# Tuning a nanobody against a RelE/ParE family toxin

The target is a type II toxin-antitoxin system RelE/ParE family toxin from Burkholderiales.

Target sequence: MQIRFRPQARQEVLDAADWYRQRMPGLDREFLLAVDAAVKAAAARPLTFPVIEESMRRVLVKRFPYSIVFDVLGQDLIVLAVFHRRRQPISWRLRK

Starting nanobody, numbered sequentially along the chain: EVQLVESGGGLVQAGGSLRLSCVASGITIRNRPMAWYRQPPGNERDWVATITSVIGLYADSVKGRFTVSRDNAKNTLYLQMNSLEPEDTATYYCWDYDAKIWGQGTLVTVSS

This is the structural model for those sequences.
Amino acid sequence: MQIRFRPQARQEVLDAADWYRQRMPGLDREFLLAVDAAVKAAAARPLTFPVIEESMRRVLVKRFPYSIVFDVLGQDLIVLAVFHRRRQPISWRLRK
Amino acid sequence: EVQLVESGGGLVQAGGSLRLSCVASGITIRNRPMAWYRQPPGNERDWVATITSVIGLYADSVKGRFTVSRDNAKNTLYLQMNSLEPEDTATYYCWDYDAKIWGQGTLVTVSS
Repeated sequence: MQIRFRPQARQEVLDAADWYRQRMPGLDREFLLAVDAAVKAAAARPLTFPVIEESMRRVLVKRFPYSIVFDVLGQDLIVLAVFHRRRQPISWRLRK
Repeated sequence: EVQLVESGGGLVQAGGSLRLSCVASGITIRNRPMAWYRQPPGNERDWVATITSVIGLYADSVKGRFTVSRDNAKNTLYLQMNSLEPEDTATYYCWDYDAKIWGQGTLVTVSS
């Protein structure tokens, strides 16, 4: 299964990583590795993650207070959003 | 059984370019989180760049000059180094985050 990020989700990862880098050098790498592990877990067994809206599902980022929303389209895992749990985007559906 | 072998180091004039290679065996590098580190003479290993399935990150000192990439068909990780400076002189190491293994290193010397 191929992992694909929508532009908004990719930018959310970059913005979060930059924020963590400014807090402590090296924390951006730990965050990126945690996001990577989460999307790989979703790509391996997507149907084991809870549906949150329509066909879209959520995986949590370990050690960080972030959620990843994804959908499966054919053989692609589409990452729609990566957000701090207290900053949920209004609508990730428009990113499908 | 997992091995990483770096190559491509050498002596280069300031302003020059080199491409380092890290050939993996015992693992398939596709989508694996991997990194380049470097150890200047008499110093500790410093992080250079990380590549994942999501994005790449770079140390501020190399951003815009270095690019990490991989060729899955050759099972090889690359570090393209442009606009080299004497401060880039170091032994460069490949690291695999999942297997937690280093390569043996390849020496880069940048002369002024």

Every structure here, and every gain, loss or tie in binding, is a computational estimate rather than a measurement.

## CDR3 and the target's L33

Problem: Trial 1 makes the change Y97K in CDR3, where tyrosine rests against the target's L33. Would you expect this to help the nanobody engage the target?

Solution: Yes, it is predicted to help. Lysine also lies against L33, presumably using its hydrocarbon stem, while contacts shuffle in CDR2. None of this clearly explains the gain. This design becomes the template, the best so far and the base for the next change.

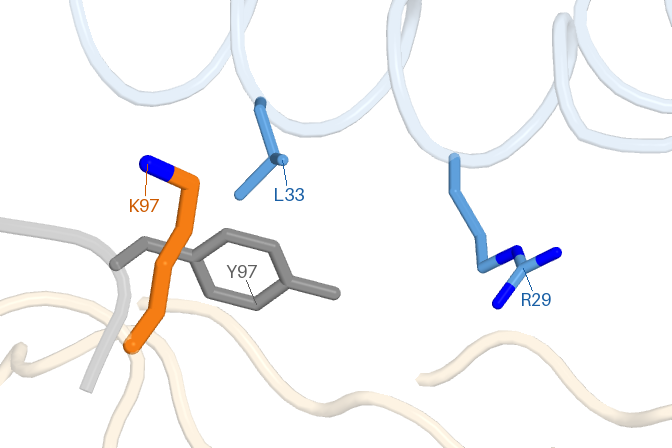
Y97K beside the target's R29 and L33, with the old side chain gray, the new one orange and target residues blue. In every panel, a dashed line is a polar contact in that particular model; a bond that most other predictions lack is treated as absent in the text.

## CDR1 and CDR2 along the helices

Problem: Trial 2 combines R32T and P33V in CDR1 with I55Y and L57F in CDR2. R32 grazes the target's K40, P33 meets L33, I55 contacts F5, V13 and L32, and L57 covers D28, R29 and L32. Would binding differ from the template's?

Solution: Yes, it is predicted to be far weaker. Y55 hydrogen-bonds to the target's backbone but leaves F5 and V13, and F57 trades D28 for L33. The rings may be too bulky here, though four changes share the blame.

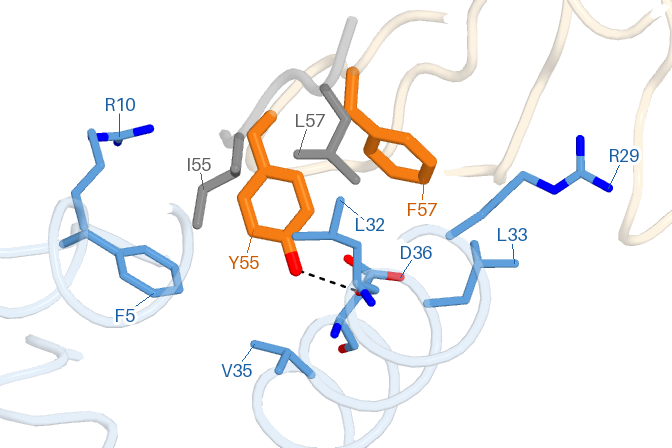
I55Y and L57F with the target's F5, R29, L32, L33 and D36.

Problem: Trial 3 pairs R32L with S53K. R32 only brushes the target's K40, while S53 in CDR2 hydrogen-bonds to D36 through both backbone and side chain. Would ordering this give me a better binder?

Solution: No, a much worse one is predicted, with no reliable bound arrangement. Lysine might look like a partner for the target's D36, but K40 is nearby and could repel it. R32L may also contribute.

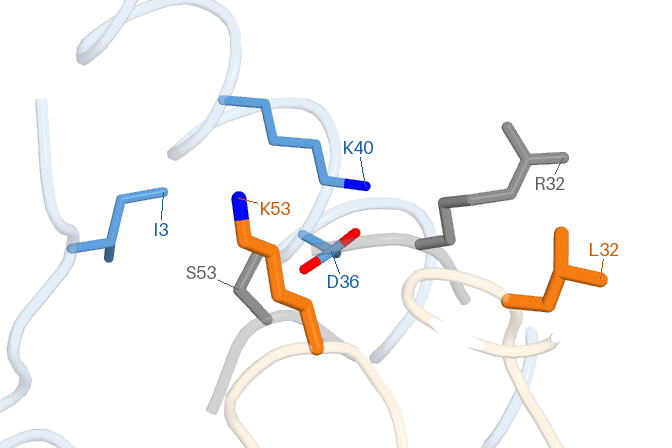
S53K and R32L near the target's I3, D36 and K40.

Problem: Trial 4 tries R30I and L57G. R30 in CDR1 skims the target's Q2, and L57 lies across D28, R29 and L32. How does binding change?

Solution: Predicted binding erodes sharply, and the complex cannot be modelled with confidence. Glycine removes a whole packing side chain and loosens the backbone, making it the likelier culprit, although it is not tested alone.

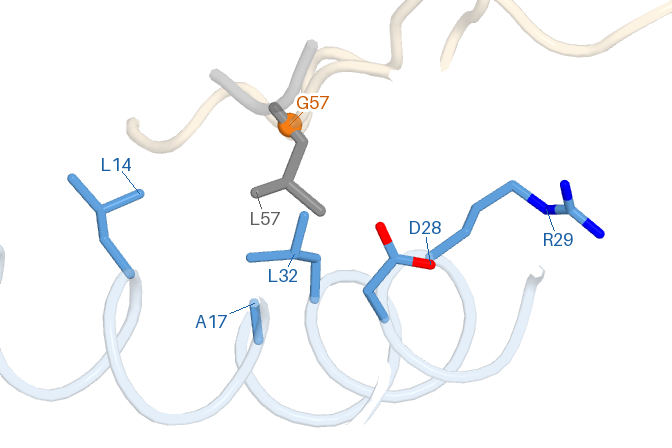
L57G with the target's A17, D28, R29 and L32.

Problem: Trial 5 makes I55V, at a residue touching the target's F5, V13 and L32. Could you say whether this is favourable?

Solution: No, it is predicted to be unfavourable. Valine keeps the target's L32 and picks up R10 and L14, but lets go of F5 and V13. With one carbon fewer, it probably fills this hydrophobic patch less well.

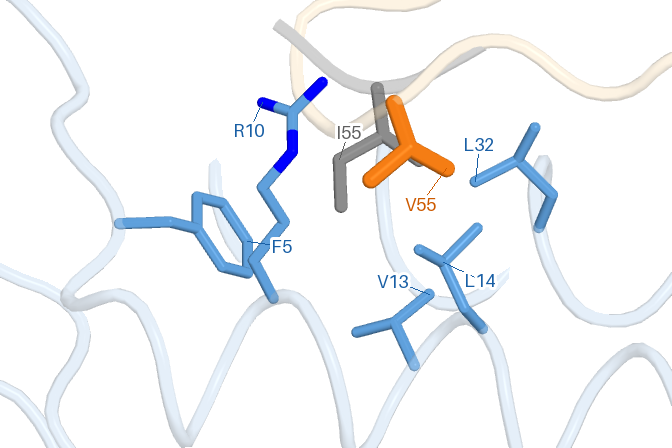
I55V among the target's F5, R10, V13, L14 and L32.

Problem: Trial 6 brings together P33E, L57I, Y58E and K97Y. P33 and K97 both touch the target's L33, L57 spans D28, R29 and L32, and Y58 has no lasting contact. Should this help engagement?

Solution: No, it should hinder it greatly, and the prediction settles on no trustworthy complex. Putting a charged glutamate against the target's oily L33 is a plausible cause, but the four changes cannot be separated.

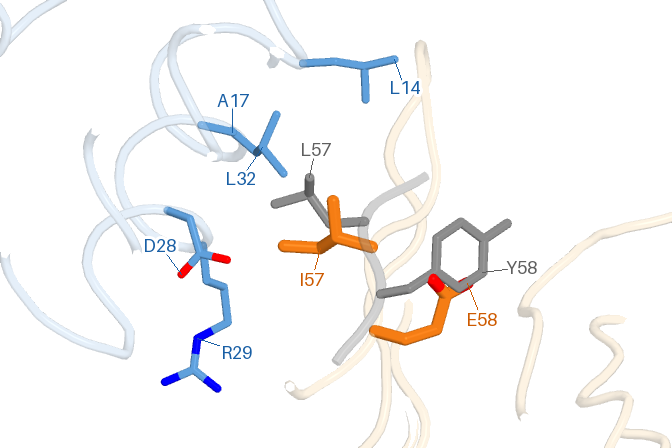
L57I and Y58E near the target's D28, R29 and L32.

Problem: Trial 7 tests N31T, T50A, G56A and Y58H. The backbone of N31 hydrogen-bonds to the target's K40, T50 grazes R29 and L32, G56 grazes L14, and Y58 makes no regular contact. Would the nanobody bind any differently?

Solution: Yes, far more weakly, by prediction. T31 keeps the backbone bond, the other three make no stable contact, and the binder's I55 slips off the target's F5. These modest differences do not account for so large a drop.

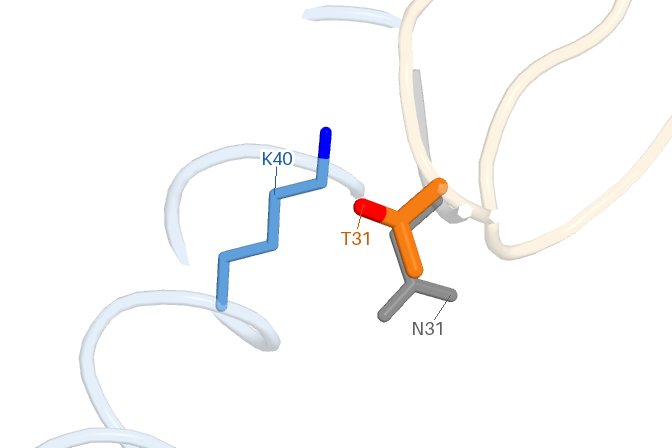
N31T beside the target's K40.

## The tip of CDR2

Problem: Trial 8 makes S53V alone, replacing the serine that bonds to the target's D36 through backbone and side chain. Is this a better binder to order?

Solution: No, it is predicted to be much worse. Valine keeps the backbone bond and leans on the target's F5 and D36, but has no hydroxyl to offer. The binder's N31, P33 and T52 lose their holds on K40, L33 and L32, suggesting that in this template valine shifts the surrounding loops.

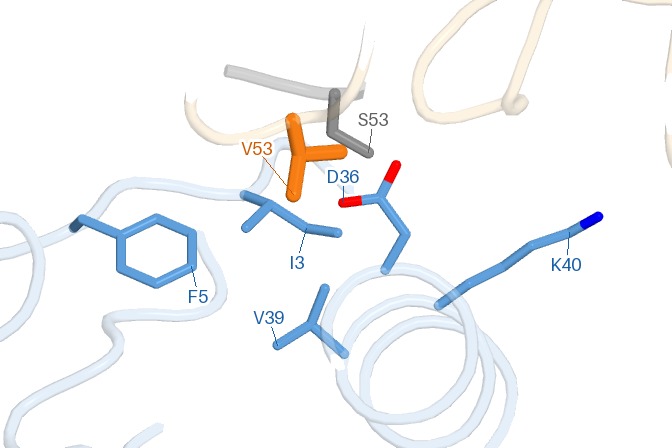
S53V with the target's I3, F5, D36 and K40.

Problem: Trial 9 combines R32N, S53I, V54E and G56I. S53 bonds to the target's D36, and V54 touches F5 while its backbone bonds to R10. R32 and G56 merely skim K40 and L14. What happens to binding?

Solution: Predicted binding gets a boost, and all four changes enter the template. I53 gives up the target's D36 to nestle against I3 and K40. E54 lies along R4 and F5, hydrogen-bonds to the F5 backbone and forms a salt bridge with R10. N32 and I56 stay marginal. A closer grip on the target's strand may explain the gain, though no single change can claim it.

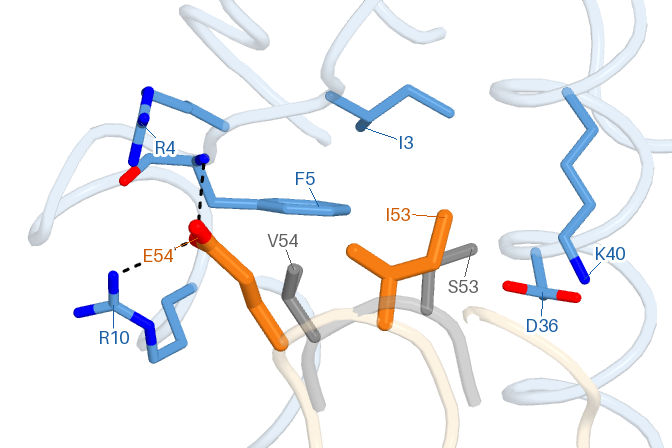
V54E and S53I with the target's I3, R4, F5, R10, D36 and K40.

## Around L33, D36 and K40

Problem: Trial 10 pairs R30G with K97Y. R30 now has no steady partner, and K97 sits against the target's L33. Is the pair favourable?

Solution: Yes, it is predicted to be favourable, and both changes are carried forward. G30 makes no lasting contact, and Y97 rests on the target's L33 as lysine did, so the contacts offer no explanation. Since the opposite swap helps in trial 1, either R30G supplies the gain or the preference at 97 depends on its surroundings.

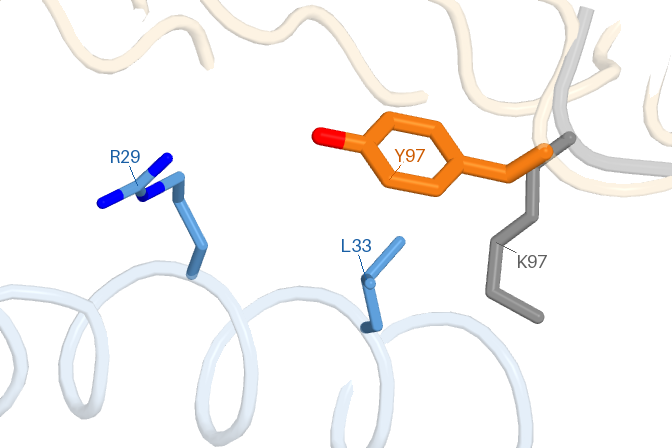
K97Y beside the target's R29 and L33.

Problem: Trial 11 tries T52S and Y97F. T52 in CDR2 presses on the target's L32 and D36, and Y97 on L33. Would you expect better engagement?

Solution: No, predicted engagement seems unaffected, so the template stays. S52 keeps both contacts and adds a hydrogen bond to the target's D36, while F97 still covers L33. Neither threonine's methyl nor tyrosine's hydroxyl appears essential.

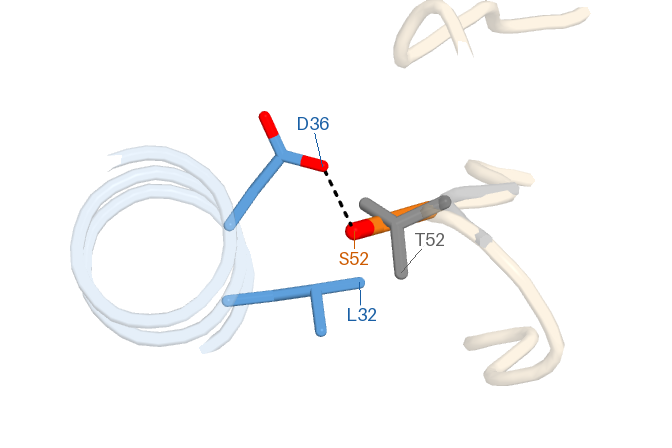
T52S with the target's L32 and D36.

Problem: Trial 12 makes D98E in CDR3, where aspartate only just reaches the target's K40. Would binding differ from the template's?

Solution: No, essentially no difference is predicted, and D98 stays. The longer glutamate forms a salt bridge with the target's K40 but also approaches the negative D36. Attraction and repulsion may cancel.

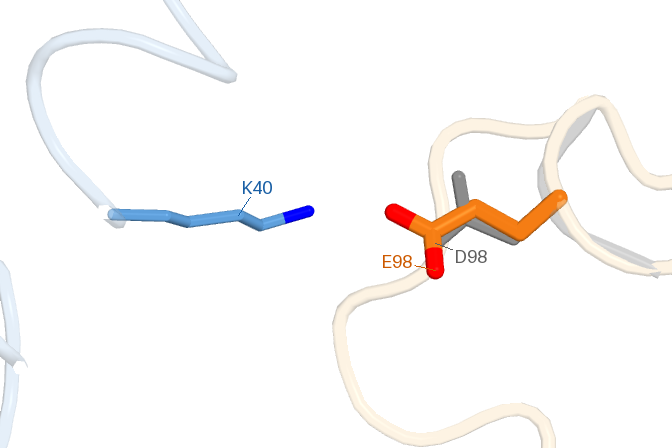
D98E beside the target's K40.

Problem: Trial 13 combines T52R and Y58W. T52 contacts the target's L32 and D36, while Y58 has no steady partner. Would this order bring me a better binder?

Solution: No, a far worse one is expected. R52 forms a salt bridge with the target's D36, and W58 grazes R21. However, the binder's E54 loses F5, and N31 loses its bond to K40. Arginine may be too large for this spot and push its neighbours away, though tryptophan could share the blame.

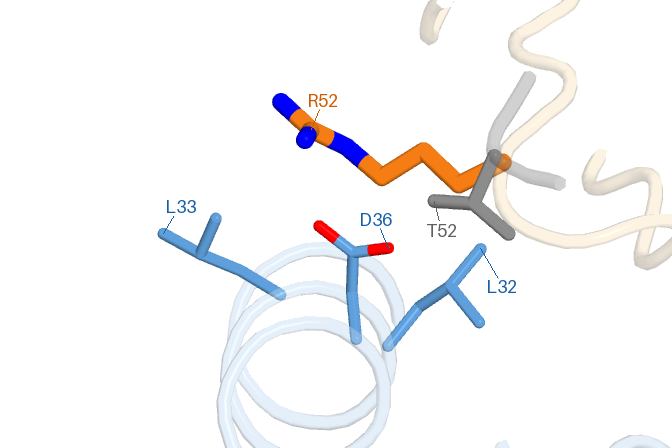
T52R with the target's L32, L33 and D36.

Problem: Trial 14 makes N32Q, at a CDR1 residue that brushes the target's K40. Briefly, what does that do to binding?

Solution: It leaves predicted binding as is, and the template keeps N32. Glutamine makes the same glancing contact, so the extra carbon probably finds nothing to grip.

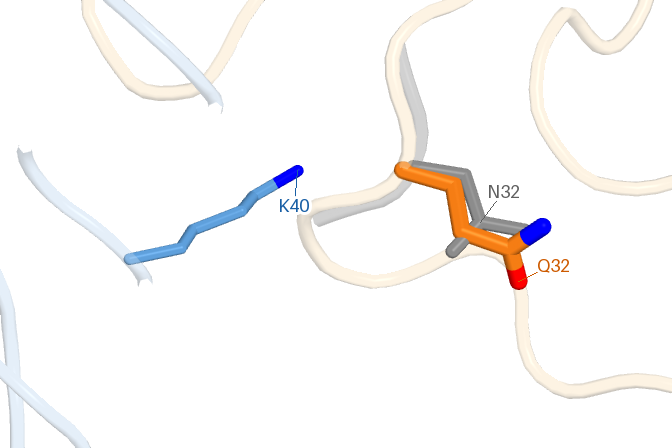
N32Q beside the target's K40.

Problem: Trial 15 makes D98I, replacing the aspartate at the fringe of the target's K40. Could you say whether that is favourable?

Solution: It is predicted to be neutral and is not kept. Isoleucine finds no steady partner, although the binder's W47 and Y58 gain contacts with the target's R21. With aspartate, glutamate and isoleucine faring alike, position 98 seems to contribute little.

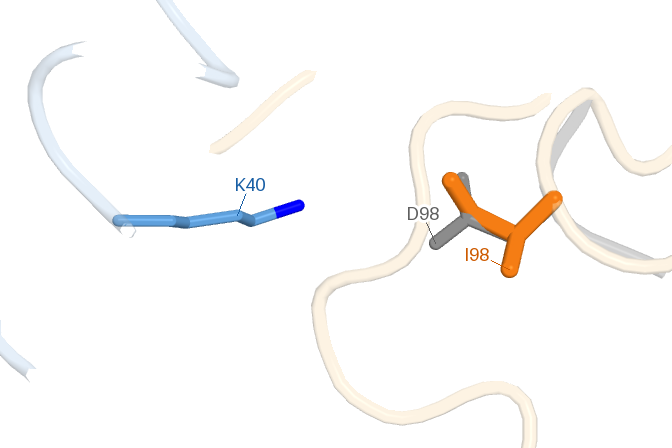
D98I near the target's K40.

## CDR2 between strand and helices

Problem: Trial 16 pairs I53S with E54I. I53 touches the target's I3 and K40, while E54 lies along R4 and F5, bonds to the F5 backbone and pairs with R10. Should this help engagement?

Solution: No, it should hinder it badly, according to the prediction. S53 bonds to the target's D36, and I54 settles against F5, V13, L32, V35 and D36, losing the salt bridge. Meanwhile the binder's I55 loses F5, R10 and V13. The two isoleucines may compete for one patch, and giving up the I3 contact could add to the cost.

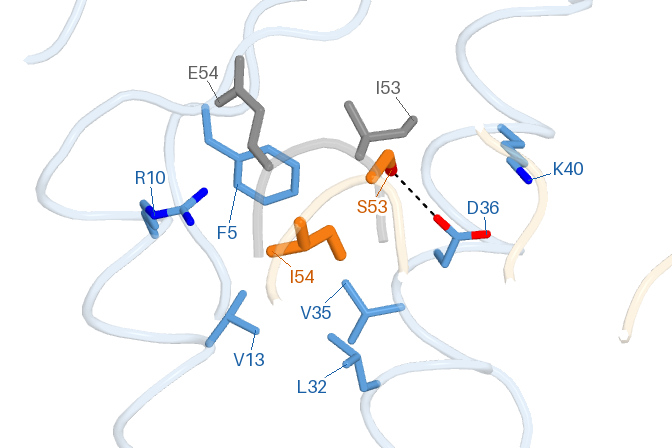
E54I and I53S with the target's F5, R10, V13, L32, V35 and D36.

Problem: Trial 17 revisits I55V in the current template, where I55 contacts the target's F5, R10, V13, L14 and L32. Would the nanobody bind any differently?

Solution: Yes, it is predicted to bind more weakly. Valine loses the target's F5 and R10, while the binder's E54 drops its bond to the F5 backbone and drifts toward the like-charged D36. As in trial 5, isoleucine's extra reach seems to matter.

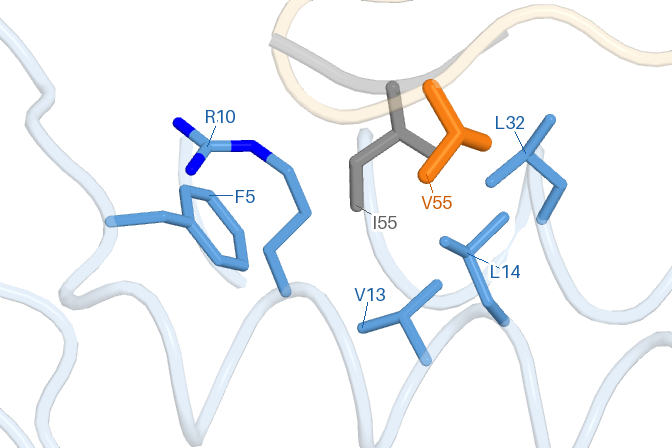
I55V with the target's F5, R10, V13, L14 and L32.

Problem: Trial 18 makes I53V, trimming a side chain that meets the target's I3 and K40. Would ordering it get me a better binder?

Solution: No, an equivalent one is predicted, and I53 stays. Valine keeps the target's I3, gives up K40 and bonds to D36 through its backbone. Its poor showing in trial 8 comes in a different template, so the neighbouring residues probably decide what fits here.

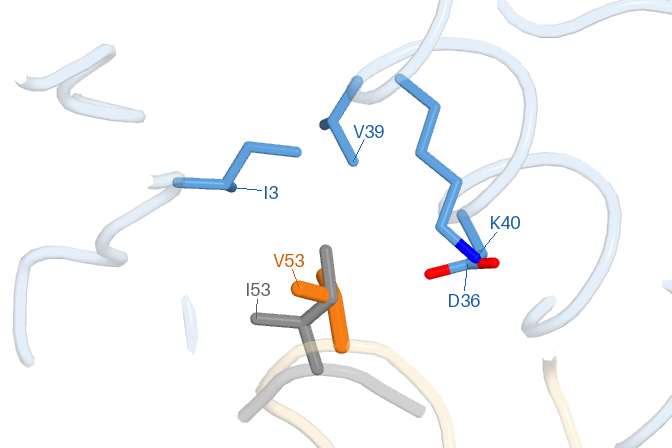
I53V with the target's I3, D36 and K40.

Problem: Trial 19 combines E54T and L57V. E54 engages the target's R4, F5 and R10, and L57 covers A17, D28, R29 and L32. In short, how does binding change?

Solution: Predicted binding stays about level, so neither change is kept. T54 touches the target's F5 and V13 and retains the backbone bond to R10, while V57 holds only L32. New contacts, from the binder's N32 to K40 and from I53 to F5 and D36, may compensate. The salt bridge appears dispensable in this combination.

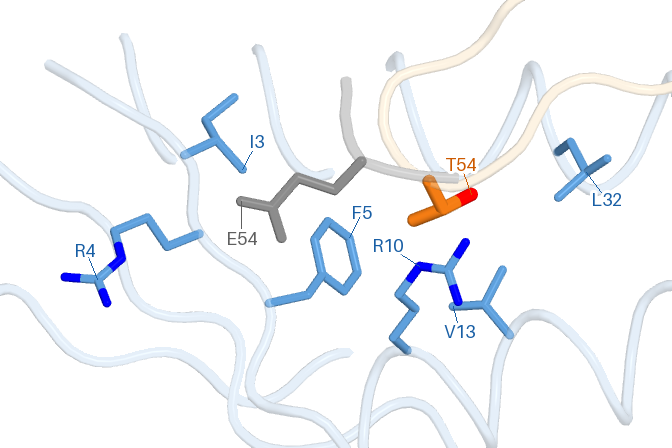
E54T with the target's R4, F5, R10 and V13.

## What this target wants

The best design is the template from trial 10, which differs from the start by R30G, R32N, S53I, V54E and G56I. It is predicted to bind far better than the starting nanobody, with a confidently modelled interface.

Final sequence: EVQLVESGGGLVQAGGSLRLSCVASGITIGNNPMAWYRQPPGNERDWVATITIEIILYADSVKGRFTVSRDNAKNTLYLQMNSLEPEDTATYYCWDYDAKIWGQGTLVTVSS

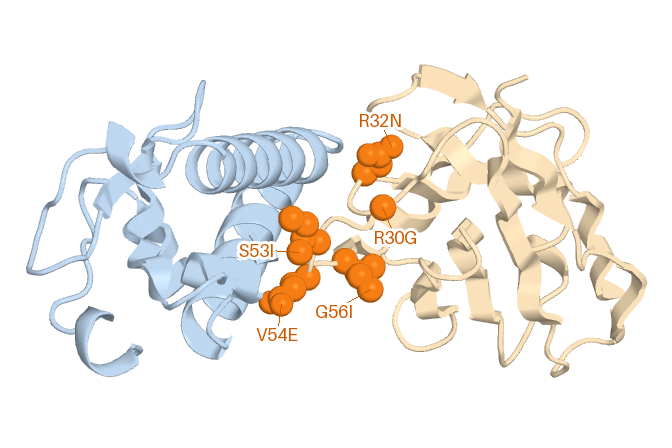
The whole final complex, with the target pale blue, the binder pale orange and the side chains that differ from the start as orange spheres.

The predictions favor an interface carried by CDR2. The clearest preference is isoleucine at binder position 55, against the target's F5, V13, L14 and L32. Position 54 does well with glutamate reaching the F5 backbone and R10, though threonine serves alongside V57. With E54 in place, position 53 suits isoleucine or valine against I3. Position 52 suits a small threonine or serine beside L32 and D36, and position 57 an aliphatic side chain on L32.

Around that core, the favored design covers the target's L33 with binder residues P33 and Y97, and holds K40 through the backbone of N31. In the framework, W47 meets the target's R29 and D60 pairs with R21. Position 98 tolerates varied side chains.

The predictions argue against shortening I55. On less certain evidence from combined changes, they also disfavor aromatic rings at 55 and 57, glycine at 57, glutamate at 33, isoleucine at 54, and long positive side chains at 52 or 53. A new salt bridge is no guarantee of better predicted binding, especially when it comes at the expense of the neighbours' packing.